The starting design is an 83-residue minibinder that lays a strand alongside a strand of its target, a redoxin domain-containing protein from Paraburkholderia, while its first and third helices cover neighbouring surfaces.

Starting design: DVSLDDVLRAPRSARRPLFVITAERYDEDVEAVRAELEELIRLYEPGRLAIIIDVVLELGRPVASYLSEPVYRVFAAARDRLR

Target sequence: MQALAPRDGKPLVINLWATWCAPCQAEMPVLASAQARYPGLNLVFVNQGERRDTVDAFIKALNLRIANSLFDPELSVAKATETTAYPTTLFYDAS

Backbone model:
Amino acid sequence: MQALAPRDGKPLVINLWATWCAPCQAEMPVLASAQARYPGLNLVFVNQGERRDTVDAFIKALNLRIANSLFDPELSVAKATETTAYPTTLFYDAS
Amino acid sequence: DVSLDDVLRAPRSARRPLFVITAERYDEDVEAVRAELEELIRLYEPGRLAIIIDVVLELGRPVASYLSEPVYRVFAAARDRLR
């Protein structure tokens, strides 16, 4: 198992989204801009239930520049956060 | 780099998020939001809370308002107090 980096103490912002979700599409550029503007937080995009190739093609079609683009094909994050609708953005204090 | 395990750490430890903004949100309790923000301002490091609130306000602006205007104004007022 690859060693995980230590927590860096920054706030964690989790965006749960899917390619079939039109409101997700509308807000992603706003969140991408916030990610670039606020290096003091970890803003993470977690795709729910889709394959990497589908997600990558979608992001490319939107011409988005995002970091921390994660894939959750098993819906582990939605289950752990009891999320039932997309988009959902969860804000955590990382301390 | 943030991993999926990093993302799962807080919810799996039963930590509650500070805020949850969702497309199906409708704002029924402005005073509850105000009270929560007052508590966070008292307990939370101001610079970190300000960044979090800035992102909340950006989400409330460009999409068919996940925040009602009264709730948005409560967040905006809290932000102004943090400078």

Binder Leu18, Phe19 and Ile21 pair through their backbones with target Phe91 and Thr89. On the binder's first helix, Val7 and Leu8 rest against target Val77, while on the third, Ile52, Val55 and Val56 gather around target Phe91. All structures and outcomes here are computed rather than measured, reflecting how a model judges each interface. Each trial alters the parent sequence, the best binder so far.

What happens when phenylalanine 19, in the binder's strand, is swapped to leucine?

The modelled interface deteriorates, and the parent sequence stays. Leu19 keeps the backbone hydrogen bonding and packing with target Phe91, but binder Leu59 loses touch with that ring. The larger aromatic side chain may fill out this hydrophobic cluster better.

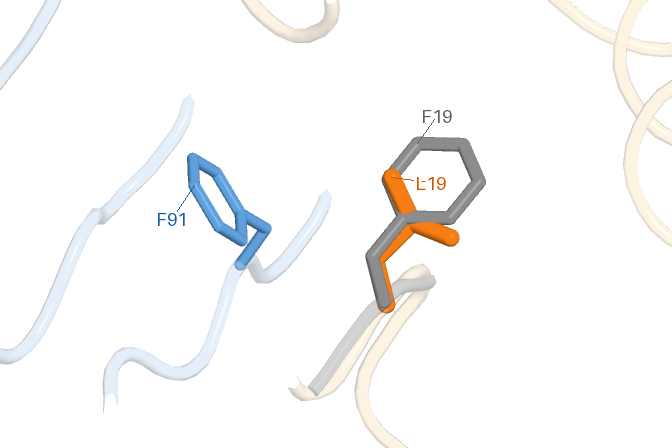
Phenylalanine 19 to leucine beside target Phe91, with the old side chain gray, the new one orange and the target blue. Here and below, any dashes link polar atoms that lie close in one sampled model; only those that persist from model to model count as bonds in the text.

How does the strand respond to proline 17 to arginine together with isoleucine 21 to methionine?

The pair is predicted to boost binding, and this variant becomes the parent sequence. Arg17 lies against target Leu90 and Tyr92, as proline did, and adds a hydrogen bond to the backbone of target Thr81. Met21 keeps isoleucine's contacts with target Thr89 and Phe91. The gain comes despite losses elsewhere, including binder Arg48's salt bridge to target Asp93. Arginine reaches further than proline and generally suits a strand better, but neither swap can be credited alone.

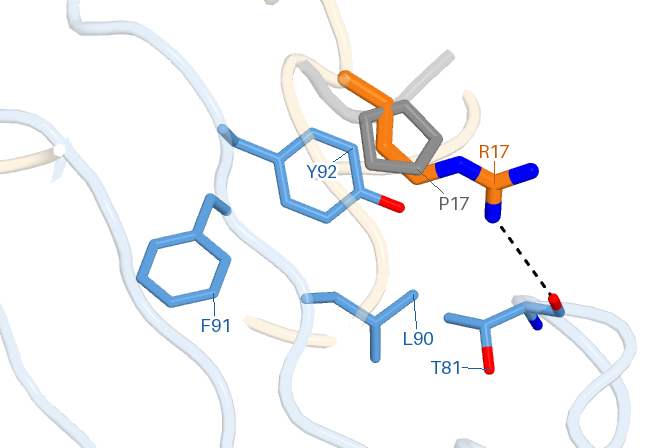
Proline 17 to arginine, with target Thr81, Leu90, Phe91 and Tyr92.

What does valine 56 to methionine do in the third helix?

Predicted affinity decreases sharply, so valine stays. Val56 sits against target Phe91, whereas Met56 finds no lasting partner. Binder Leu18 also loses its packing on that ring, and binder Thr22 its hydrogen bonds to target Pro87 and Thr88. The longer side chain probably fits poorly and disturbs the strand.

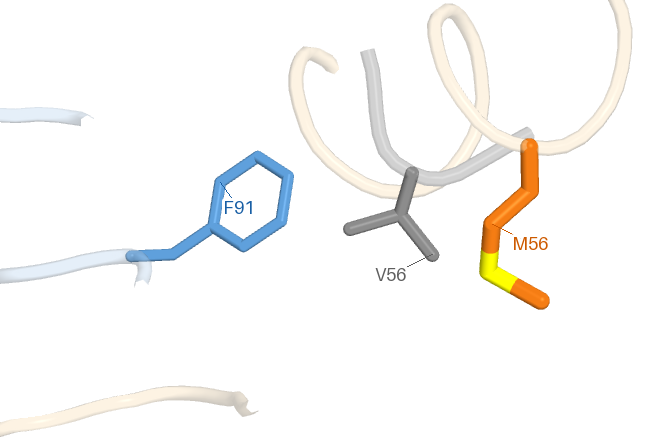
Valine 56 to methionine, with target Phe91.

Suppose leucine 4 to arginine, in the first helix, accompanies leucine 18 to alanine, in the strand. What follows?

The modelled interaction gets much weaker, and both swaps are dropped. Leu4 only grazes the target, while Arg4 forms a salt bridge with target Asp72 and a hydrogen bond with target Ser76. Ala18 retains the backbone pairing but gives up leucine's packing against target Phe91, Tyr92 and Asp93. That loss may outweigh the new polar contacts, though the trial does not separate the swaps.

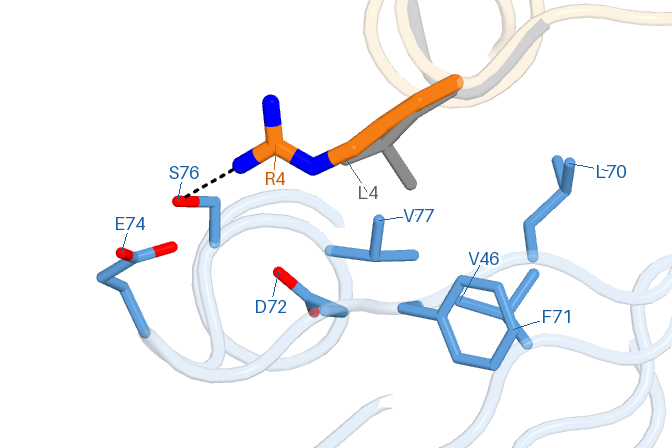
Leucine 4 to arginine, with target residues including Leu70, Asp72, Ser76 and Val77.

What is the effect of tyrosine 66 to phenylalanine, in a binder loop?

Predicted affinity is essentially unchanged, and the parent sequence keeps tyrosine. Removing the hydroxyl ends a hydrogen bond to target Glu27, but the ring now rests against target Glu27 and Pro87. The packing appears to be a fair exchange.

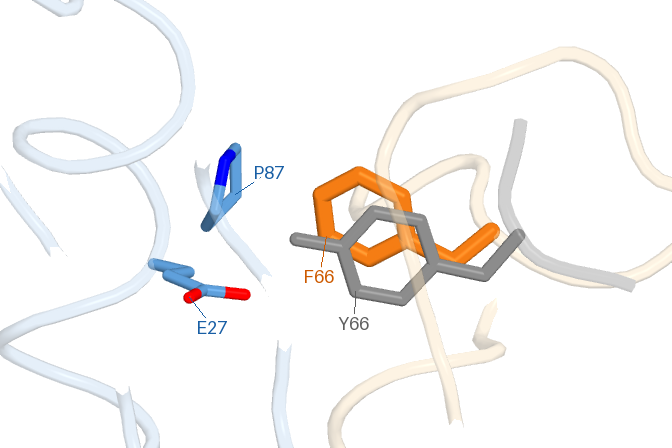
Tyrosine 66 to phenylalanine, with target Glu27 and Pro87.

How does arginine 16 to asparagine fare at the start of the strand?

It is predicted to diminish binding and is not kept. Asn16 preserves arginine's backbone hydrogen bonds to target Asp93 and adds a side-chain bond to it, while binder Arg15 gains contact with target Ala94. These contacts do not explain the decline.

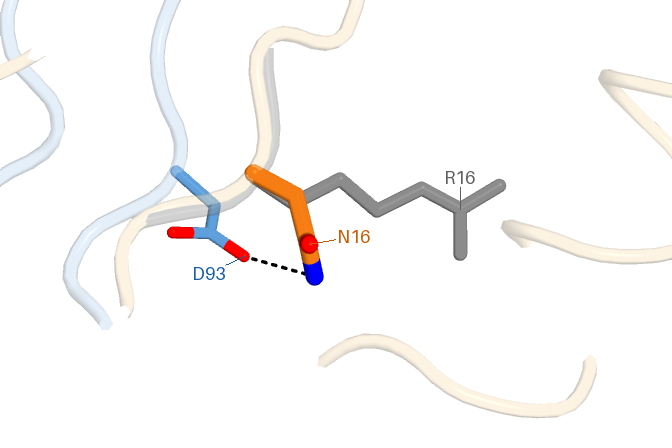
Arginine 16 to asparagine, with target Asp93.

What if the strand swap is phenylalanine 19 to lysine?

The modelled interface deteriorates greatly, so phenylalanine remains. Lys19 leaves target Phe91, lying instead on target Thr88 and Leu90 and hydrogen bonding to the backbone of target Thr81 and Glu82. Binder Val20 now pairs with target Thr89 and touches target Phe91. This suggests that the strand slips out of register to keep a charge away from the hydrophobic cluster.

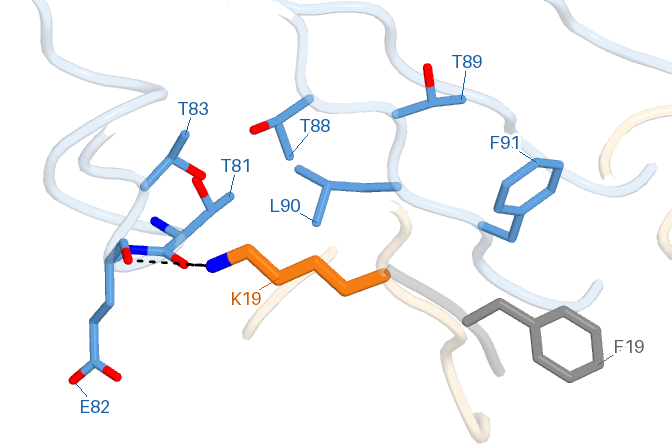
Phenylalanine 19 to lysine, with target residues including Thr81, Glu82, Thr88, Leu90 and Phe91.

In the first helix, what comes of combining leucine 4 to methionine with alanine 10 to arginine?

Predicted affinity decreases, and neither swap is carried forward. Met4 settles against target Leu70, Asp72 and Val77, which leucine only brushes. Arg10 keeps alanine's contact with target Tyr92, reaches target Leu12 and Ser95, and hydrogen bonds to the backbone of target Asp93. However, binder Asp6, Val7 and Pro11 lose contact with target Pro6, Val46 and Ala80, respectively. The longer side chains may nudge the helix out of place.

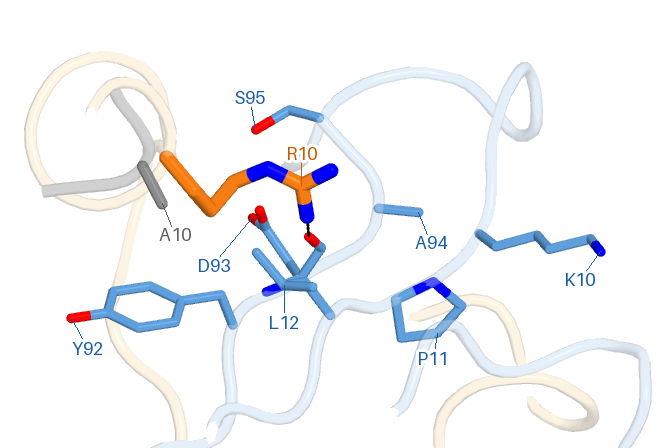
Alanine 10 to arginine, with target residues including Leu12, Tyr92, Asp93 and Ser95.

Where does threonine 22 to valine, in the strand, lead when paired with tyrosine 66 to glutamate, in a loop?

The pair is predicted to diminish binding severely and is discarded. The variant cannot be placed reliably on the target, so its contacts are unknown. Valine lacks the hydroxyl through which Thr22 bonds to target Thr88 and the backbone of target Pro87, and Glu66 would put a negative charge near target Glu27, tyrosine's partner. Either or both could be responsible.

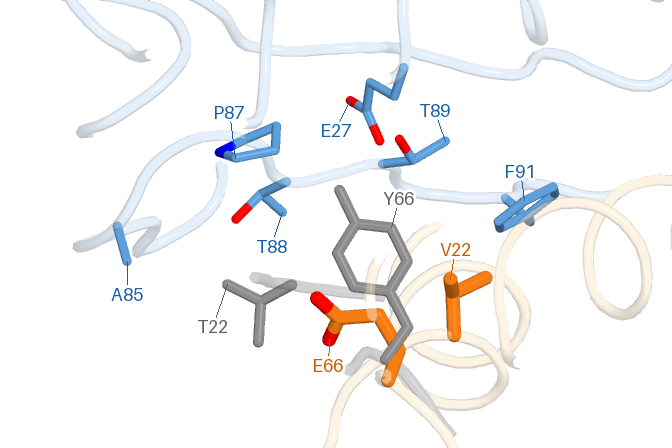
Threonine 22 to valine and tyrosine 66 to glutamate, laid onto the earlier design's pose, with target residues including Glu27, Pro87 and Thr88.

What about leucine 8 to asparagine, in the first helix, with phenylalanine 19 to alanine, in the strand?

There is a large decrease in predicted affinity, and the parent sequence stands. Asn8 loses leucine's hold on target Ser76 and Val77 and merely skims target Ala80, while binder Val2 comes away from target Asn42, Val44 and Asn68. Ala19 still pairs with and touches target Phe91, but offers far less surface. Both swaps remove hydrophobic bulk, which plausibly matters, though their shares are unknown.

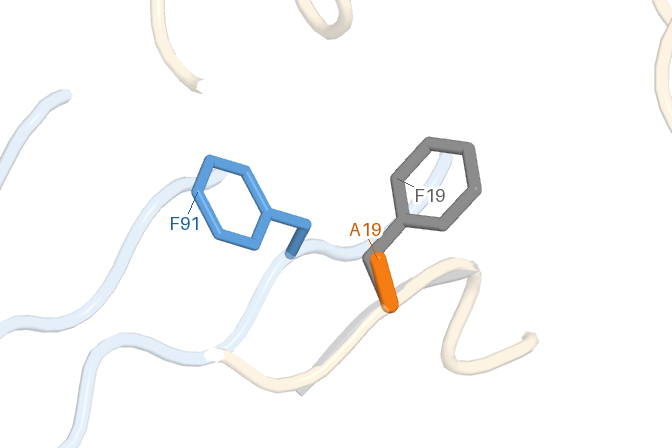
Phenylalanine 19 to alanine, with target Phe91.

In the loop before the strand, what results from alanine 14 to glycine plus arginine 15 to lysine?

The modelled interaction gets weaker, and the pair is set aside. Position 14 has no persistent target contact either way. Lys15 keeps arginine's contacts with target Tyr92, Asp93 and Ser95 but loses those with target Pro6, Lys10 and Leu12. Glycine may loosen the loop, or lysine may bring a charge with too few partners to satisfy it.

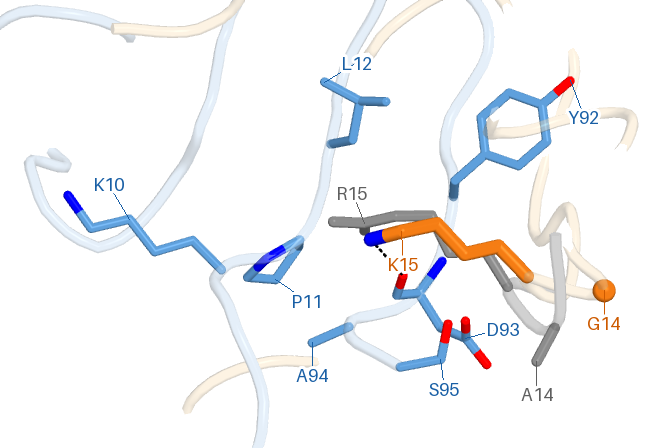
Arginine 15 to lysine and alanine 14 to glycine, with target residues including Lys10, Leu12, Tyr92 and Asp93.

How does the third helix take aspartate 54 to glutamate?

The modelled interface holds about level, and aspartate is retained. Glu54 still leans on target Tyr38 but no longer hydrogen bonds to it, which suggests that this particular bond is dispensable.

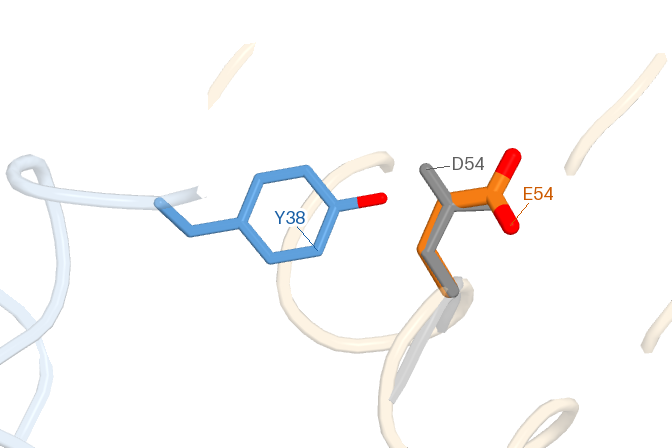
Aspartate 54 to glutamate, with target Tyr38.

What happens if arginine 15 to lysine comes with valine 20 to isoleucine, in the strand?

Together they are predicted to diminish binding, so neither is adopted. Ile20 touches target Leu90 just as valine does, but Lys15 holds none of arginine's contacts steadily. Binder Arg17 and Thr22 also lose hydrogen bonds to the target backbone. Lysine's presence in two unfavorable pairs makes it a suspect, although it is not tested alone.

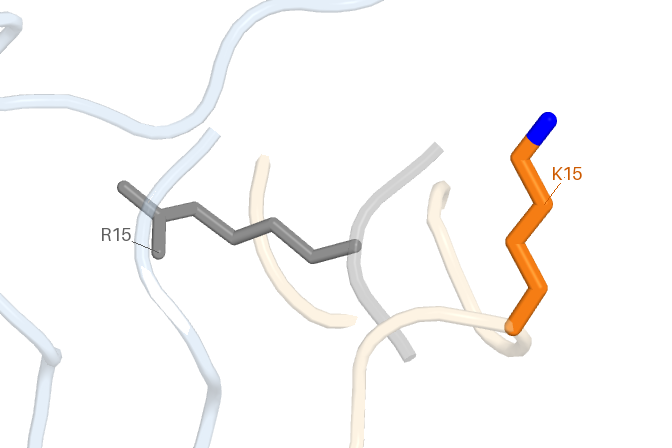
Arginine 15 to lysine, with the old binder laid onto the new pose and no target residue near enough to draw.

And what of aspartate 54 to valine, in the third helix?

The modelled interaction becomes far weaker, leaving the parent sequence as it is. Val54 loses both the hydrogen bond and the packing with target Tyr38, and binder Leu18 and Met21 stop packing against target Phe91. Since glutamate manages without that bond, likelier causes are the lost packing, the lost charge or valine's branched shape, which helices tolerate poorly.

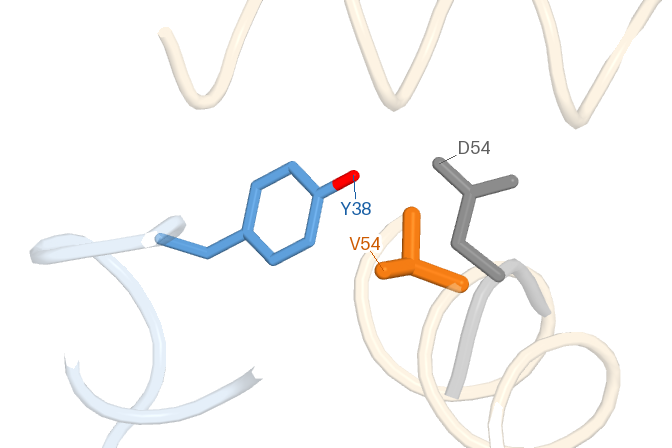
Aspartate 54 to valine, with target Tyr38.

What do leucine 4 to methionine and glutamate 58 to phenylalanine, in the first and third helices, do together?

The modelled interface deteriorates, and both are dropped. Each replaces a residue at the fringe of the interface with one that makes closer contact: Met4 with target Leu70, Asp72 and Val77, and Phe58 with target Val30, Ala34 and Tyr38. Binder Asp6 loses target Pro6, but that also happens harmlessly with Glu54 in the binder, so the contacts leave this result unexplained.

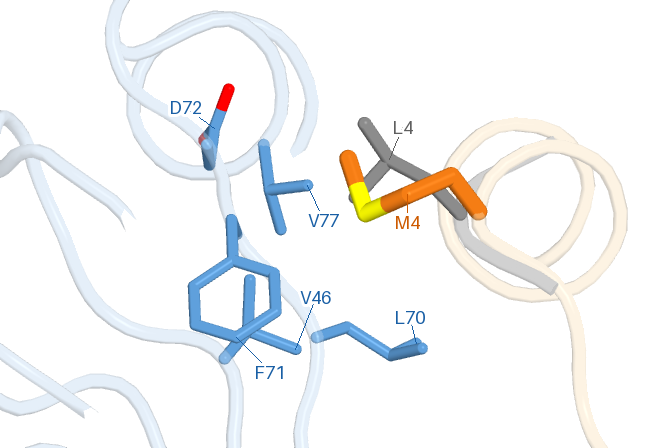
Leucine 4 to methionine, with target Val46, Leu70, Phe71, Asp72 and Val77.

How does arginine 15 to methionine play out in the loop before the strand?

Predicted affinity increases, and the swap joins the parent sequence. Met15 lies against target Tyr92 and Asp93, giving up arginine's hydrogen bonds to the backbone of target Pro6, Lys10 and Asp93. Binder Tyr44 gains contact with target Ala94 and Ser95, and binder Arg48 with target Asp93, although binder Arg16 and Leu18 lose some contacts. An uncharged, flexible side chain needs no polar partners, and may let this end of the target settle against the binder.

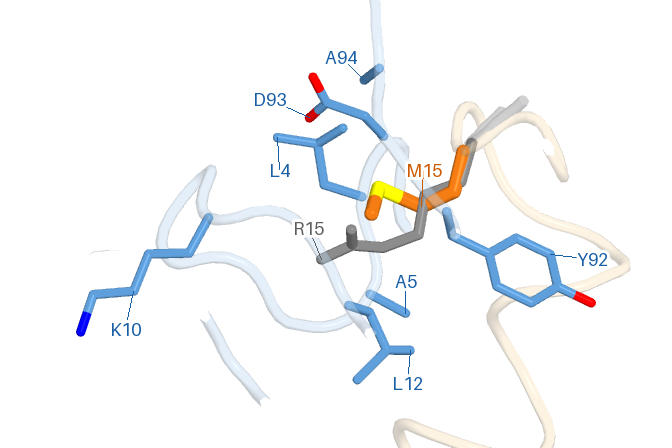
Arginine 15 to methionine, with target residues including Lys10, Leu12, Tyr92 and Asp93.

The best design overall carries arginine 15 to methionine, proline 17 to arginine and isoleucine 21 to methionine. Its interface is modelled with confidence, and it is predicted to bind better than the starting design.

Final sequence: DVSLDDVLRAPRSAMRRLFVMTAERYDEDVEAVRAELEELIRLYEPGRLAIIIDVVLELGRPVASYLSEPVYRVFAAARDRLR

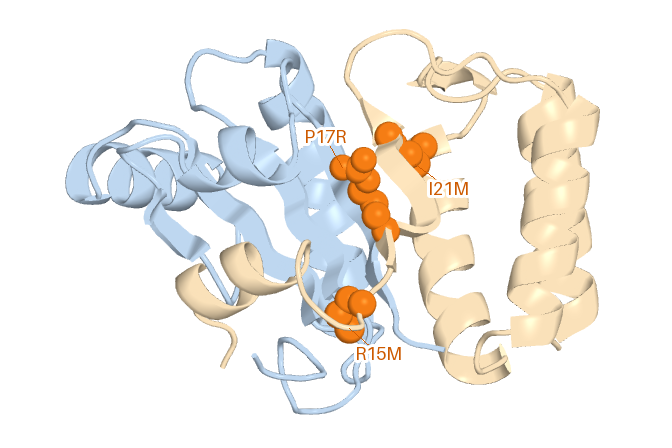
The whole final complex, with the target pale blue, the binder pale orange and the side chains that differ from the start as orange spheres.

The predictions favor a binder whose strand pairs with the target backbone from Pro87 to Asp93 and whose hydrophobic side chains enclose target Phe91. In the binder, that means an aromatic ring at 19 over leucine or lysine, compact valine at 56 over methionine, and probably leucine's bulk at 8 and 18. Near target Tyr92 they favor methionine at binder position 15, along with arginine at 17, whose benefit is seen only together with methionine at 21.

Binder position 54, facing target Tyr38, accepts either acidic side chain but not valine. Position 66 accepts tyrosine or phenylalanine beside target Glu27, and the hydroxyl of binder Thr22 is probably worth keeping. The predictions argue against putting a charge into the hydrophobic cluster and, less certainly, against lysine at binder position 15 or an acid at 66. They also give little reason to add contacts for their own sake, since variants that gain them at binder positions 4, 10, 16 and 58 all have lower predicted affinity.